# Mutating a minibinder against a Crp-type helix-turn-helix protein

The target was an HTH Crp-type domain-containing protein from Lactobacillaceae.

Target sequence: MKNHSAFECVKSAPIFIGLDDDTIKKLTTISTHQEQFPAGTTLYEAGSDVDRLLVVDQGRVKVYRLDEDGQEQILYFLDGHAVDSEAALFTESTHHNFAETVEDSLVCSIRKSDFQELLEKTPSLAVSIINAFGNRLTDLENRSARYGTLTSHDRLVQYLEDTAGKIGSHYFKLPLSKRDLANWLSITPETLSRQFTKLSQEGVIEMTGRMIRLL

Starting minibinder: MSEEPRRLAEEFVDEMRDVREEMGDHDIEELRRRVLAFLEDGGEDLFRRMRRILRRFRRLARRGRIRDPEDQKFFTLMKQLFALVVREARRR

The two are predicted to dock like this:
């Protein structure tokens, strides 16, 4: 199995976006080596302490709960550079879900205790992370300003195009309920419904239930 | 002596109220003491940076501009890290 280095594994974590390579290198010193887990391996169980951040570098992990009948209800999958349990670095909590590999996977981790110790010993780490947060906040401010100038029509079109790009198909099921989508776009459900109808009438989409085809 | 460090500490403690118990900090007086020590130990510039970030985010939130659930999670992580920095960086 070809893989990225531990450096690339750590660098992919969203909380570390914007850190320079020297800072990522320090974090790599406290990450576990990439470990290979066979399919069917439990990474954590509901009720256990959250004591580390996990990065799934390669492979696929299901995150699920058990329903009242003991059947798995999959909530989501972690794959290709997906990060789980970021809050573990800062908080006291327990897992509410199970995580199990569904194929052979490469996973690296950072223990909460090791991260907090590194932070204590390396004051420049705190400065670097705080600066990266400031930069991410600037990006949010810029997105917020741009978004506020779009019409409801343009917001919906942009969302549909972005969704198609993420899924890799111009035919997909809406990932959000219509109520949640309306909230996401900062419009009323009535306005959203009218915009979907308008896009269909204009030949921009075909819509059946929650299935969308961008034309 | 200046009242500014005490005022800064009180504002920070108030801002951290919603994440304090997640950090294991059950004592408001302990957090206040740690902020004051952090400011005395040369952390004022970093502290002002952290407060500026919190104020900017709060302005966006008051204007209803924080729509993405991932951005809400990011703000919570930011506050948790800021509290951790005050706790841990002083012990160097």
């Amino acid at each position: 199995m070809k893989n990225h280095s531990a450096f690339e594994c750590v660098k992919s974590a969203p909380i570390f976006i914007g850190l320079d390579d020297d800072t990522i290198k320090k974090l790599t010193t406290i990450s576990t080596h990439q470990e290979q887990f066979p399919a069917g391996t439990t990474l954590y169980e509901a009720g256990s302490d959250v004591d580390r951040l996990l990065v799934v570098d390669q492979g696929r992990v299901k995150v699920y709960r058990l329903d009242e009948d003991g059947q798995e209800q999959i909530l989501y999958f972690l794959d290709g550079h997906a990060v789980d349990s970021e809050a573990a670095l800062f908080t006291e909590s327990t897992h509410h879900n199970f995580a199990e590999t569904v194929e052979d996977s490469l996973v690296c981790s950072i223990r909460k205790s090791d991260f907090q110790e590194l932070l204590e010993k390396t004051p420049s780490l705190a400065v670097s992370i705080i600066n990266a947060f400031g930069n991410r906040l600037t990006d949010l401010e810029n997105r917020s300003a741009r978004y506020g100038t779009l019409t409801s029509h343009d917001r919906l079109v942009q969302y549909l195009e972005d969704t198609a790009g993420k899924i890799g198909s111009h035919y997909f099921k809406l990932p959000l309920s219509k109520r949640d989508l309306a909230n996401w776009l900062s419009i009323t459900p009535e306005t959203l419904s009218r915009q979907f109808t308008k896009l269909s009438q204009e030949g921009v989409i075909e819509m059946t239930g929650r299935m969308i085809r961008l034309l | 002596m200046s009242e500014e460090p005490r005022r800064l500490a009180e504002e920070f403690v108030d801002e951290m109220r919603d994440v304090r118990e997640e950090m294991g900090d059950h004592d408001i007086e302990e957090l206040r003491r740690r902020v004051l020590a952090f400011l005395e130990d040369g952390g004022e510039d970093l502290f002002r940076r952290m407060r500026r970030i919190l104020r900017r985010f709060r302005r966006l939130a008051r204007r209803g501009r924080i729509r993405d659930p991932e951005d809400q999670k990011f703000f919570t992580l930011m506050k948790q890290l800021f509290a951790l920095v005050v706790r841990e960086a002083r012990r160097r």

Everything said here about structures and binding comes from computational prediction, not from measurement.

## Round 1: L81F

L81F was predicted to improve binding greatly over the starting design. Position 81 lies in the binder's fourth helix, where leucine had rested against the target's F90, I129 and F133. Phenylalanine kept those partners and also reached L119 and I130. All of these side chains are hydrophobic, so the larger, flat ring probably filled a greasy pocket that leucine had only partly occupied. Elsewhere, the binder's K73 gained a salt bridge to the target's E86. This design became the reference.

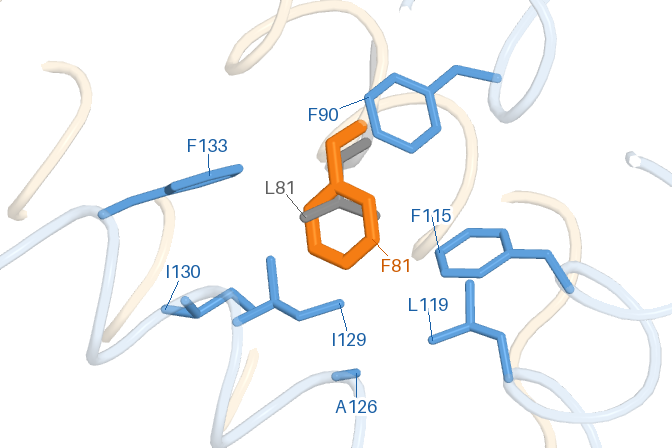
L81F among the target's F90, L119, I129, I130 and F133, with the old side chain in gray, the new one in orange and target residues in blue. The close-ups each come from a single predicted structure, whose polar contacts are dashed; the text follows the consensus of the predictions, so the two can differ.

## Round 2: P69S

Swapping proline for serine with P69S was predicted to be harmless, though no help either. Position 69 sits near the start of the binder's fourth helix. The proline had touched the target's W184 in the starting design, but it had no consistent partner in the reference, and serine found none. With little at stake at the interface, a small polar residue seemed to serve equally well. The reference kept its proline.

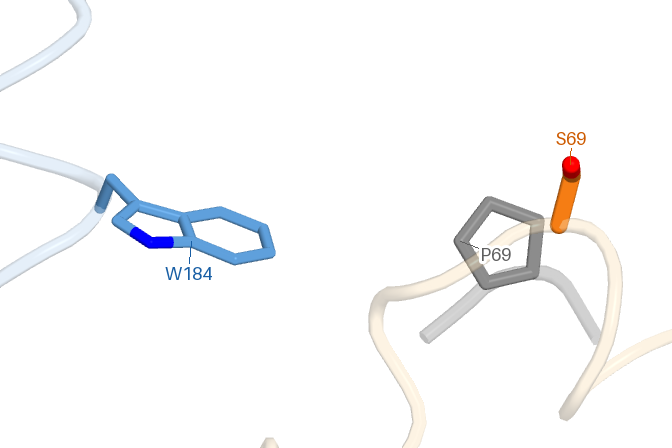
P69S shown with the target's W184.

## Round 3: D71W/F74Y

The pair D71W/F74Y was predicted to impair binding severely. Both positions are in the binder's fourth helix. D71 had lain against the target's L140 and formed a salt bridge with R143, while F74 had nestled against F133 and R136.

The variant could not be placed reliably on the target, so its contacts were unknown. Tryptophan removes a charge and adds much bulk, and tyrosine adds a hydroxyl that may be costly to bury. Either could have been the problem, and neither was kept.

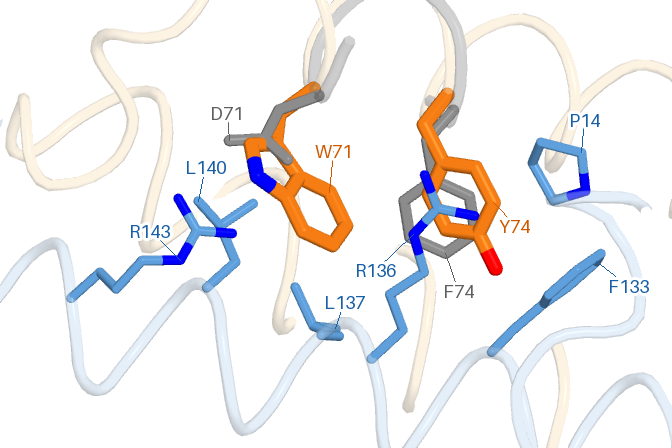
D71W/F74Y laid onto the earlier design's pose, near the target's F133, R136, L137, L140 and R143.

## Round 4: D71Q

On its own, D71Q was predicted to leave binding about the same. Glutamine still touched the target's L140 but, being neutral, gave up the salt bridge to R143. The binder's R67 also lost its hydrogen bonds to the target's S186 and the backbone of W184. Meanwhile, the binder's E22 and M23 settled against the target's F90, T91 and E92.

These shifts may have offset one another, or the salt bridge may have been worth little. In either case, position 71 did not appear to need a negative charge. The reference stayed as it was.

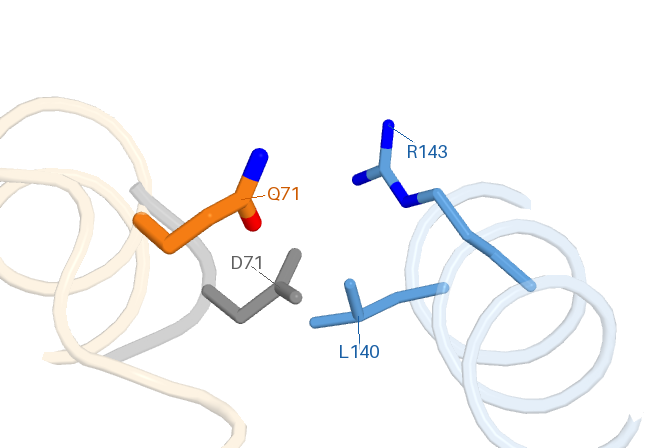
D71Q beside the target's L140 and R143.

## Round 5: F57M/F81I

A large loss of binding was predicted for F57M/F81I. In the reference, F57 in the binder's third helix covered the target's L137 and L140, and F81 occupied the pocket around the target's F90 and F133. No trustworthy arrangement of the new complex emerged.

Both replacements are hydrophobic, which suggested that shape mattered as well as greasiness: methionine is slender and flexible, and isoleucine is short and branched near the backbone. This round could not divide the blame, and the pair was dropped.

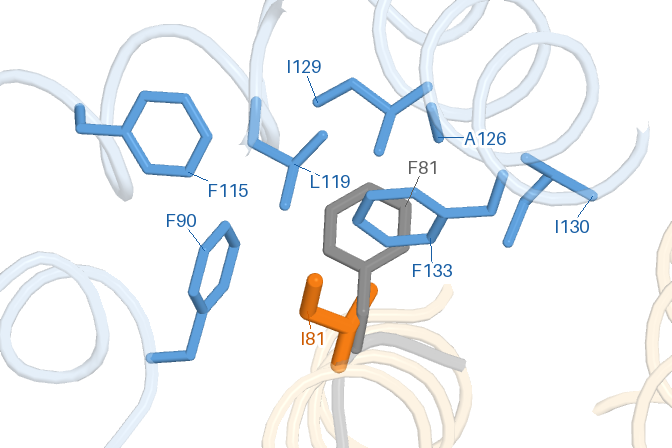
F81I in the pocket formed by target residues including F90, L119, I129, I130 and F133.

## Round 6: F81N

F81N was predicted to be very harmful. It replaced the ring that had touched the target's F90, L119, I129, I130 and F133 with a small amide, and the binder's placement became uncertain. Asparagine would probably leave much of the pocket empty, and these nonpolar side chains offer no hydrogen bonds to repay it for leaving water. The reference retained F81.

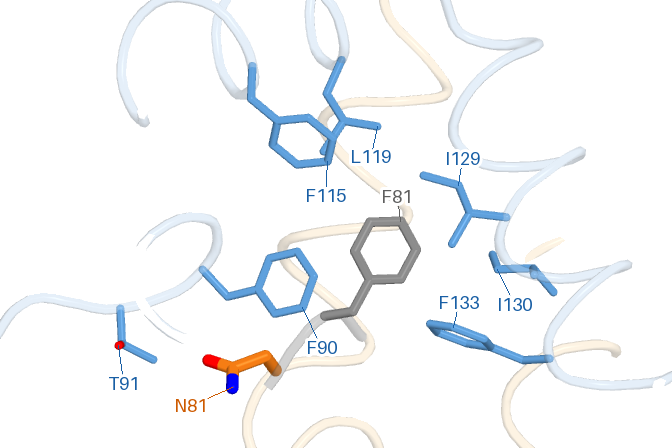
F81N laid onto the earlier design's pose, among the target's F90, L119, I129, I130 and F133.

## Round 7: M50E/F57K

Together, M50E/F57K were predicted to impair binding sharply. Both sit in the binder's third helix, where M50 had leaned on the target's I130 and F57 on L137 and L140. The variant had no dependable modelled position on the target.

Each mutation put a charge where a hydrophobic side chain had met a hydrophobic surface. The cost of burying those charges is a plausible explanation, although their separate effects were not tested. Both were discarded.

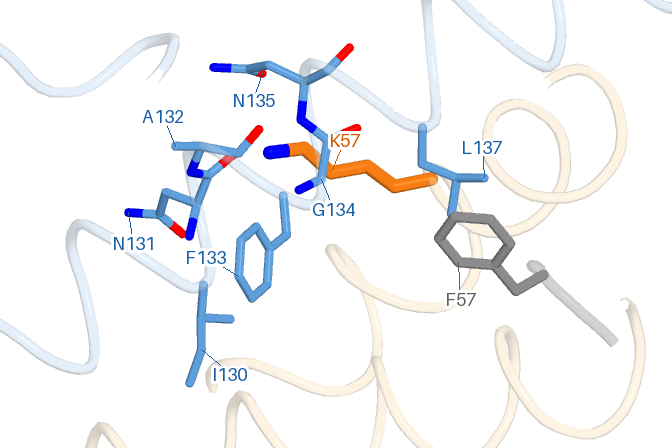
F57K laid onto the earlier design's pose, near the target's I130, F133, G134 and L137.

## Round 8: D71N/L77V

D71N/L77V was predicted to be harmful. Like glutamine before it, asparagine at binder position 71 stayed on the target's L140 and lost the salt bridge to R143. Further along the fourth helix, L77 had reached the target's I15, E86 and A87, whereas the shorter valine met only F90.

The binder's R67 again lost its hydrogen bonds. A new salt bridge from the binder's R90 to the target's E120, and a hydrogen bond from the binder's R56 to the backbone of the target's G134, did not make up the difference. Because D71Q had been tolerated, valine was the likelier culprit, with its shorter reach and weaker taste for helices, but it was never tested alone. The reference was unchanged.

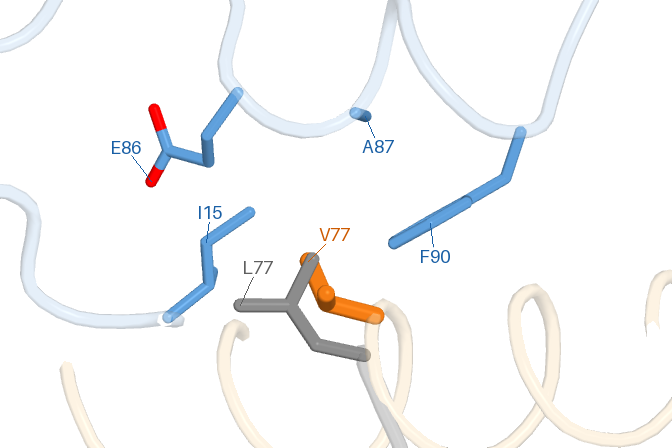
L77V facing the target's I15, E86, A87 and F90.

## Round 9: F81H

Histidine at binder position 81, F81H, was predicted to impair binding greatly. Phenylalanine's fit against the target's F90, L119, I129, I130 and F133 gave way to a complex that could not be modelled with confidence. Histidine is aromatic too, but its ring is smaller and has nitrogens that need polar partners. The pocket apparently preferred a ring that was both large and nonpolar, and F81 stayed.

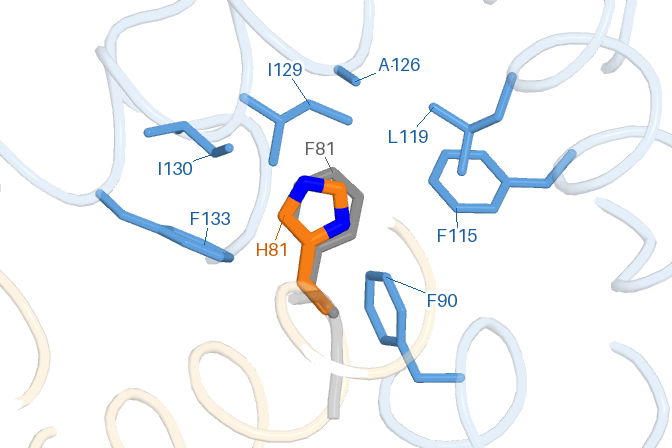
F81H surrounded by target residues including F90, L119, I129, I130 and F133.

## Round 10: I53L/R90A

The combination I53L/R90A was predicted to improve binding. In the binder's third helix, I53 had contacted the target's I130 and G134, and leucine lay against L137 instead. Near the end of the fourth helix, the binder's R90 had only grazed the target's E120 and P123, and alanine made no lasting contact. The binder's E22 and M23 engaged the target's F90, T91 and E92, while its K73 lost the salt bridge to E86.

Leucine may have fitted this surface better, and it favors helices more than isoleucine does, while the arginine may have had little to offer. Neither mutation could be credited alone. The new E22 and M23 contacts were not a full explanation, since they had also appeared in round 4 without a net benefit. Both mutations joined L81F in the new reference.

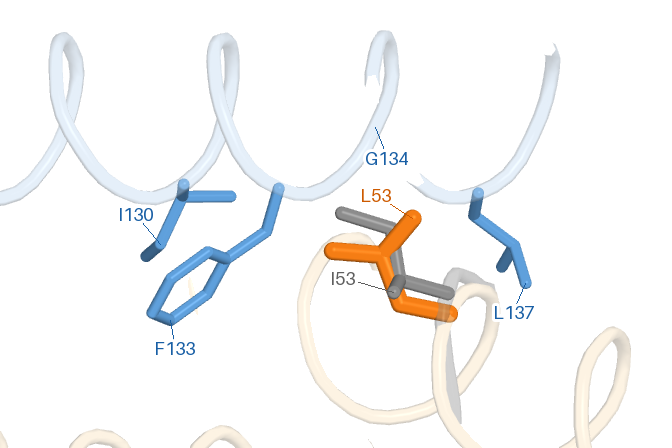
I53L alongside the target's I130, F133, G134 and L137.

## Round 11: M78Q/R92E

M78Q/R92E was predicted to be very harmful to binding. Glutamine at position 78, in the binder's fourth helix, still touched the target's F133, but brought a polar amide to a ring that methionine had covered. At the binder's tail, R92 had donated a hydrogen bond to the backbone of the target's E120. Glutamate could not do so and merely brushed P123.

The binder's E22 and M23 also lost packing against the target's F90 and T91, although its L53 gained contact with G134. A poorer match to F133, a negative charge near the acidic E120, or both could have caused the decline. The pair was not kept.

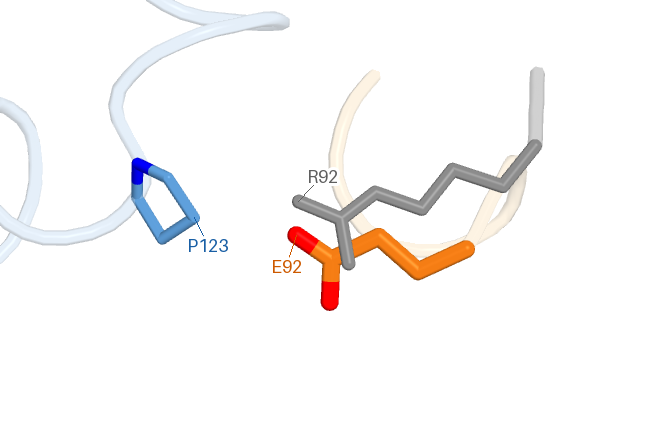
R92E near the target's P123, with the old binder laid onto the new pose.

## Round 12: R87S

R87S was predicted to impair binding. From the binder's fourth helix, R87 had formed a salt bridge with the target's E92. Serine, short and uncharged, made no regular contact, and the binder's L77 also slipped off the target's A87. This single mutation suggested that the long, positive side chain was useful here, although serine's lower helix propensity may have contributed. The reference kept R87.

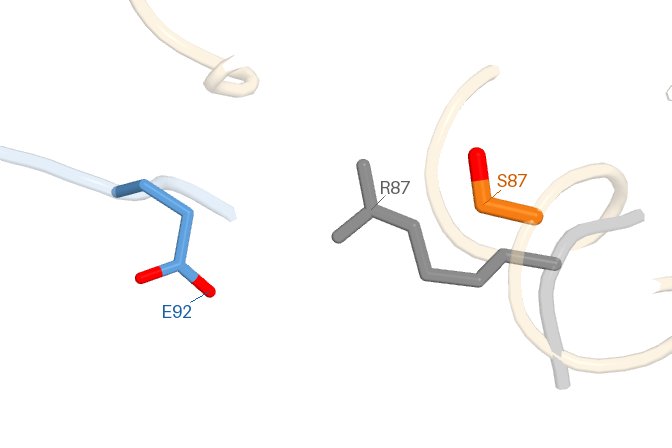
R87S opposite the target's E92.

## Round 13: F81I

Made alone, F81I was predicted to impair binding heavily. In the current reference, the binder's F81 touched the target's F90, L119, A126, I129, I130 and F133. Isoleucine kept F90, I129 and F133 and picked up I15 and F115, but let go of L119, A126 and I130. The binder's E22 and M23 lost their packing on the target's T91, and its L77 left A87, while its L53 gained G134.

Isoleucine thus still found neighbors, but seemingly could not fill the space as the broad ring had. L119 and I130 were the very residues that phenylalanine had added in round 1. The result also suggested that F81I could have been enough to explain round 5. It was not carried forward.

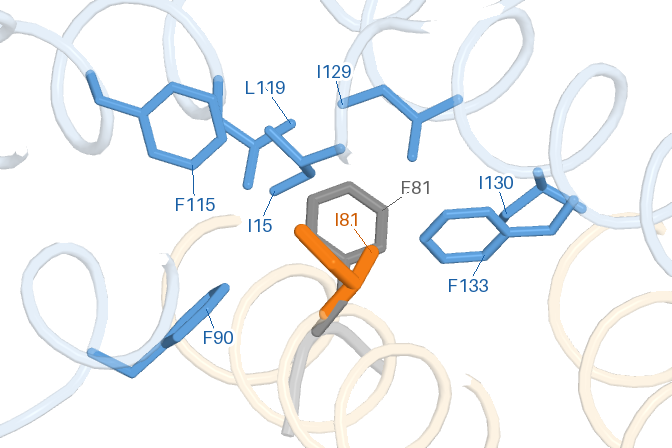
F81I among the target's I15, F90, F115, L119, I129, I130 and F133.

## Round 14: R67Q/L84N

For R67Q/L84N, the prediction was a large impairment of binding. R67, in the loop before the binder's fourth helix, had been only in glancing contact with the target's S186, and glutamine rested on W184. Within that helix, L84 had packed against the target's F90, Q116 and L119. Asparagine kept F90 and hydrogen-bonded to Q116, but lost L119.

The binder's E22 and M23 also lost contacts with the target's F90, T91 and E92, while its L53 gained G134. Trading hydrophobic packing at position 84 for a hydrogen bond looked like the more probable cause, though it was not isolated. The reference stood.

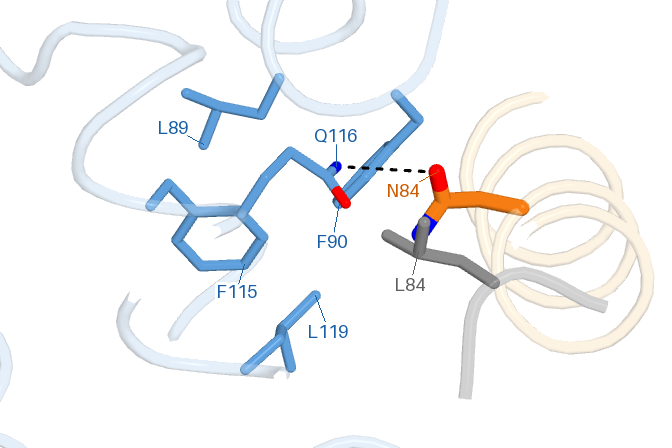
L84N next to the target's L89, F90, F115, Q116 and L119.

## Round 15: R56E/F57Y

Changing two neighbors in the binder's third helix, R56E/F57Y, was predicted to be harmful. R56 had lain across the target's L137, hydrogen-bonded to T138 and paired with E141. Glutamate lost all of this and put a negative charge close to E141. Tyrosine at position 57 held on to the target's L137 but not L140, from which the binder's L60 also withdrew.

The binder's R59 formed a replacement salt bridge with E141, which may have softened the loss. Charge repulsion and poorer coverage of L140 were both plausible causes, and neither mutation was adopted.

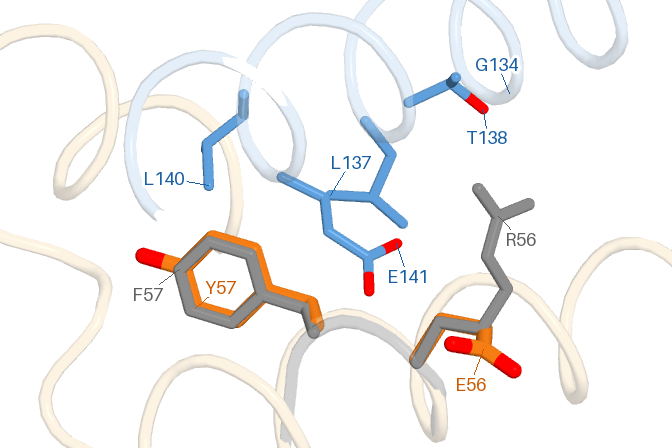
R56E/F57Y along the target's G134, L137, T138, L140 and E141.

## Round 16: F81I/L84Y

F81I/L84Y was predicted to impair binding severely. These positions lie a turn apart in the binder's fourth helix, and both original side chains had touched the target's F90 and L119. The variant could not be positioned with any certainty. A larger residue at 84 evidently did not compensate for the smaller one at 81. Since F81I alone had already been so damaging in the predictions, the round said little about tyrosine itself, and the pair was set aside.

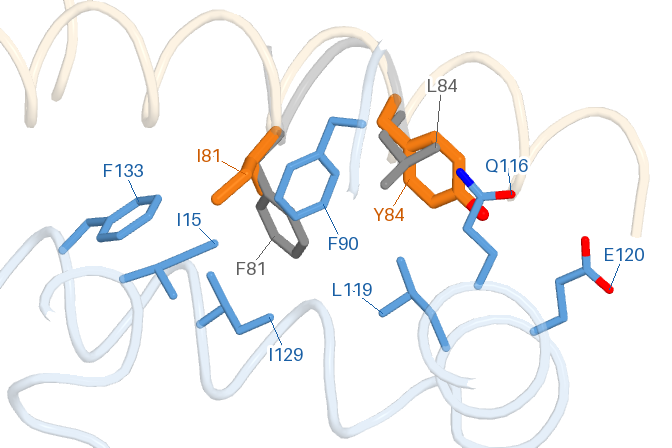
F81I/L84Y near the target's F90, Q116, L119, E120, I129 and F133.

## The final design

The best design was the reference from round 10, carrying I53L/L81F/R90A. It was predicted to bind far better than the starting design, and its interface was modelled with confidence.

Final sequence: MSEEPRRLAEEFVDEMRDVREEMGDHDIEELRRRVLAFLEDGGEDLFRRMRRLLRRFRRLARRGRIRDPEDQKFFTLMKQFFALVVREAARR

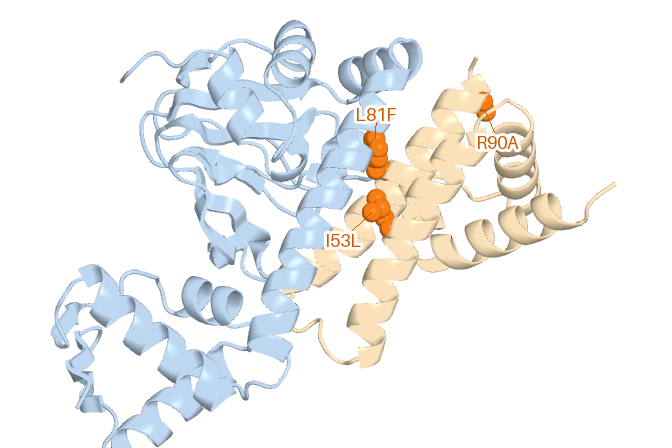
The whole final complex, with the target in pale blue, the binder in pale orange and the side chains that differ from the start as orange spheres.

## What this target wants from a binder

Above all, the predictions favored phenylalanine at binder position 81, in the pocket formed by the target's F90, L119, A126, I129, I130 and F133. It beat leucine, and replacing it with isoleucine, asparagine or histidine was strongly disfavored.

Around it, the favored design kept a hydrophobic face. The binder's F74, L77, M78 and L84 covered the target's surface around F90, L119 and F133, while its M50, L53, F57 and L60 followed I130, L137 and L140. Variants that put charged, polar or shorter residues on this face fared worse, though that evidence came from paired mutations.

At the edges, the predictions favored arginines near the target's glutamates. Binder R87, facing E92, had the most direct support. R56 by E141 and R92 by the backbone of E120 were supported only by pairs, in which charge reversal accompanied a predicted loss. Positions 69 and 71 were more forgiving, accepting serine and glutamine respectively, and the binder's R90 could be given up alongside I53L.

The predictions therefore favor filling the central pocket with a large nonpolar ring, keeping polar groups off the surrounding hydrophobic face, and avoiding acidic side chains opposite the target's acidic rim.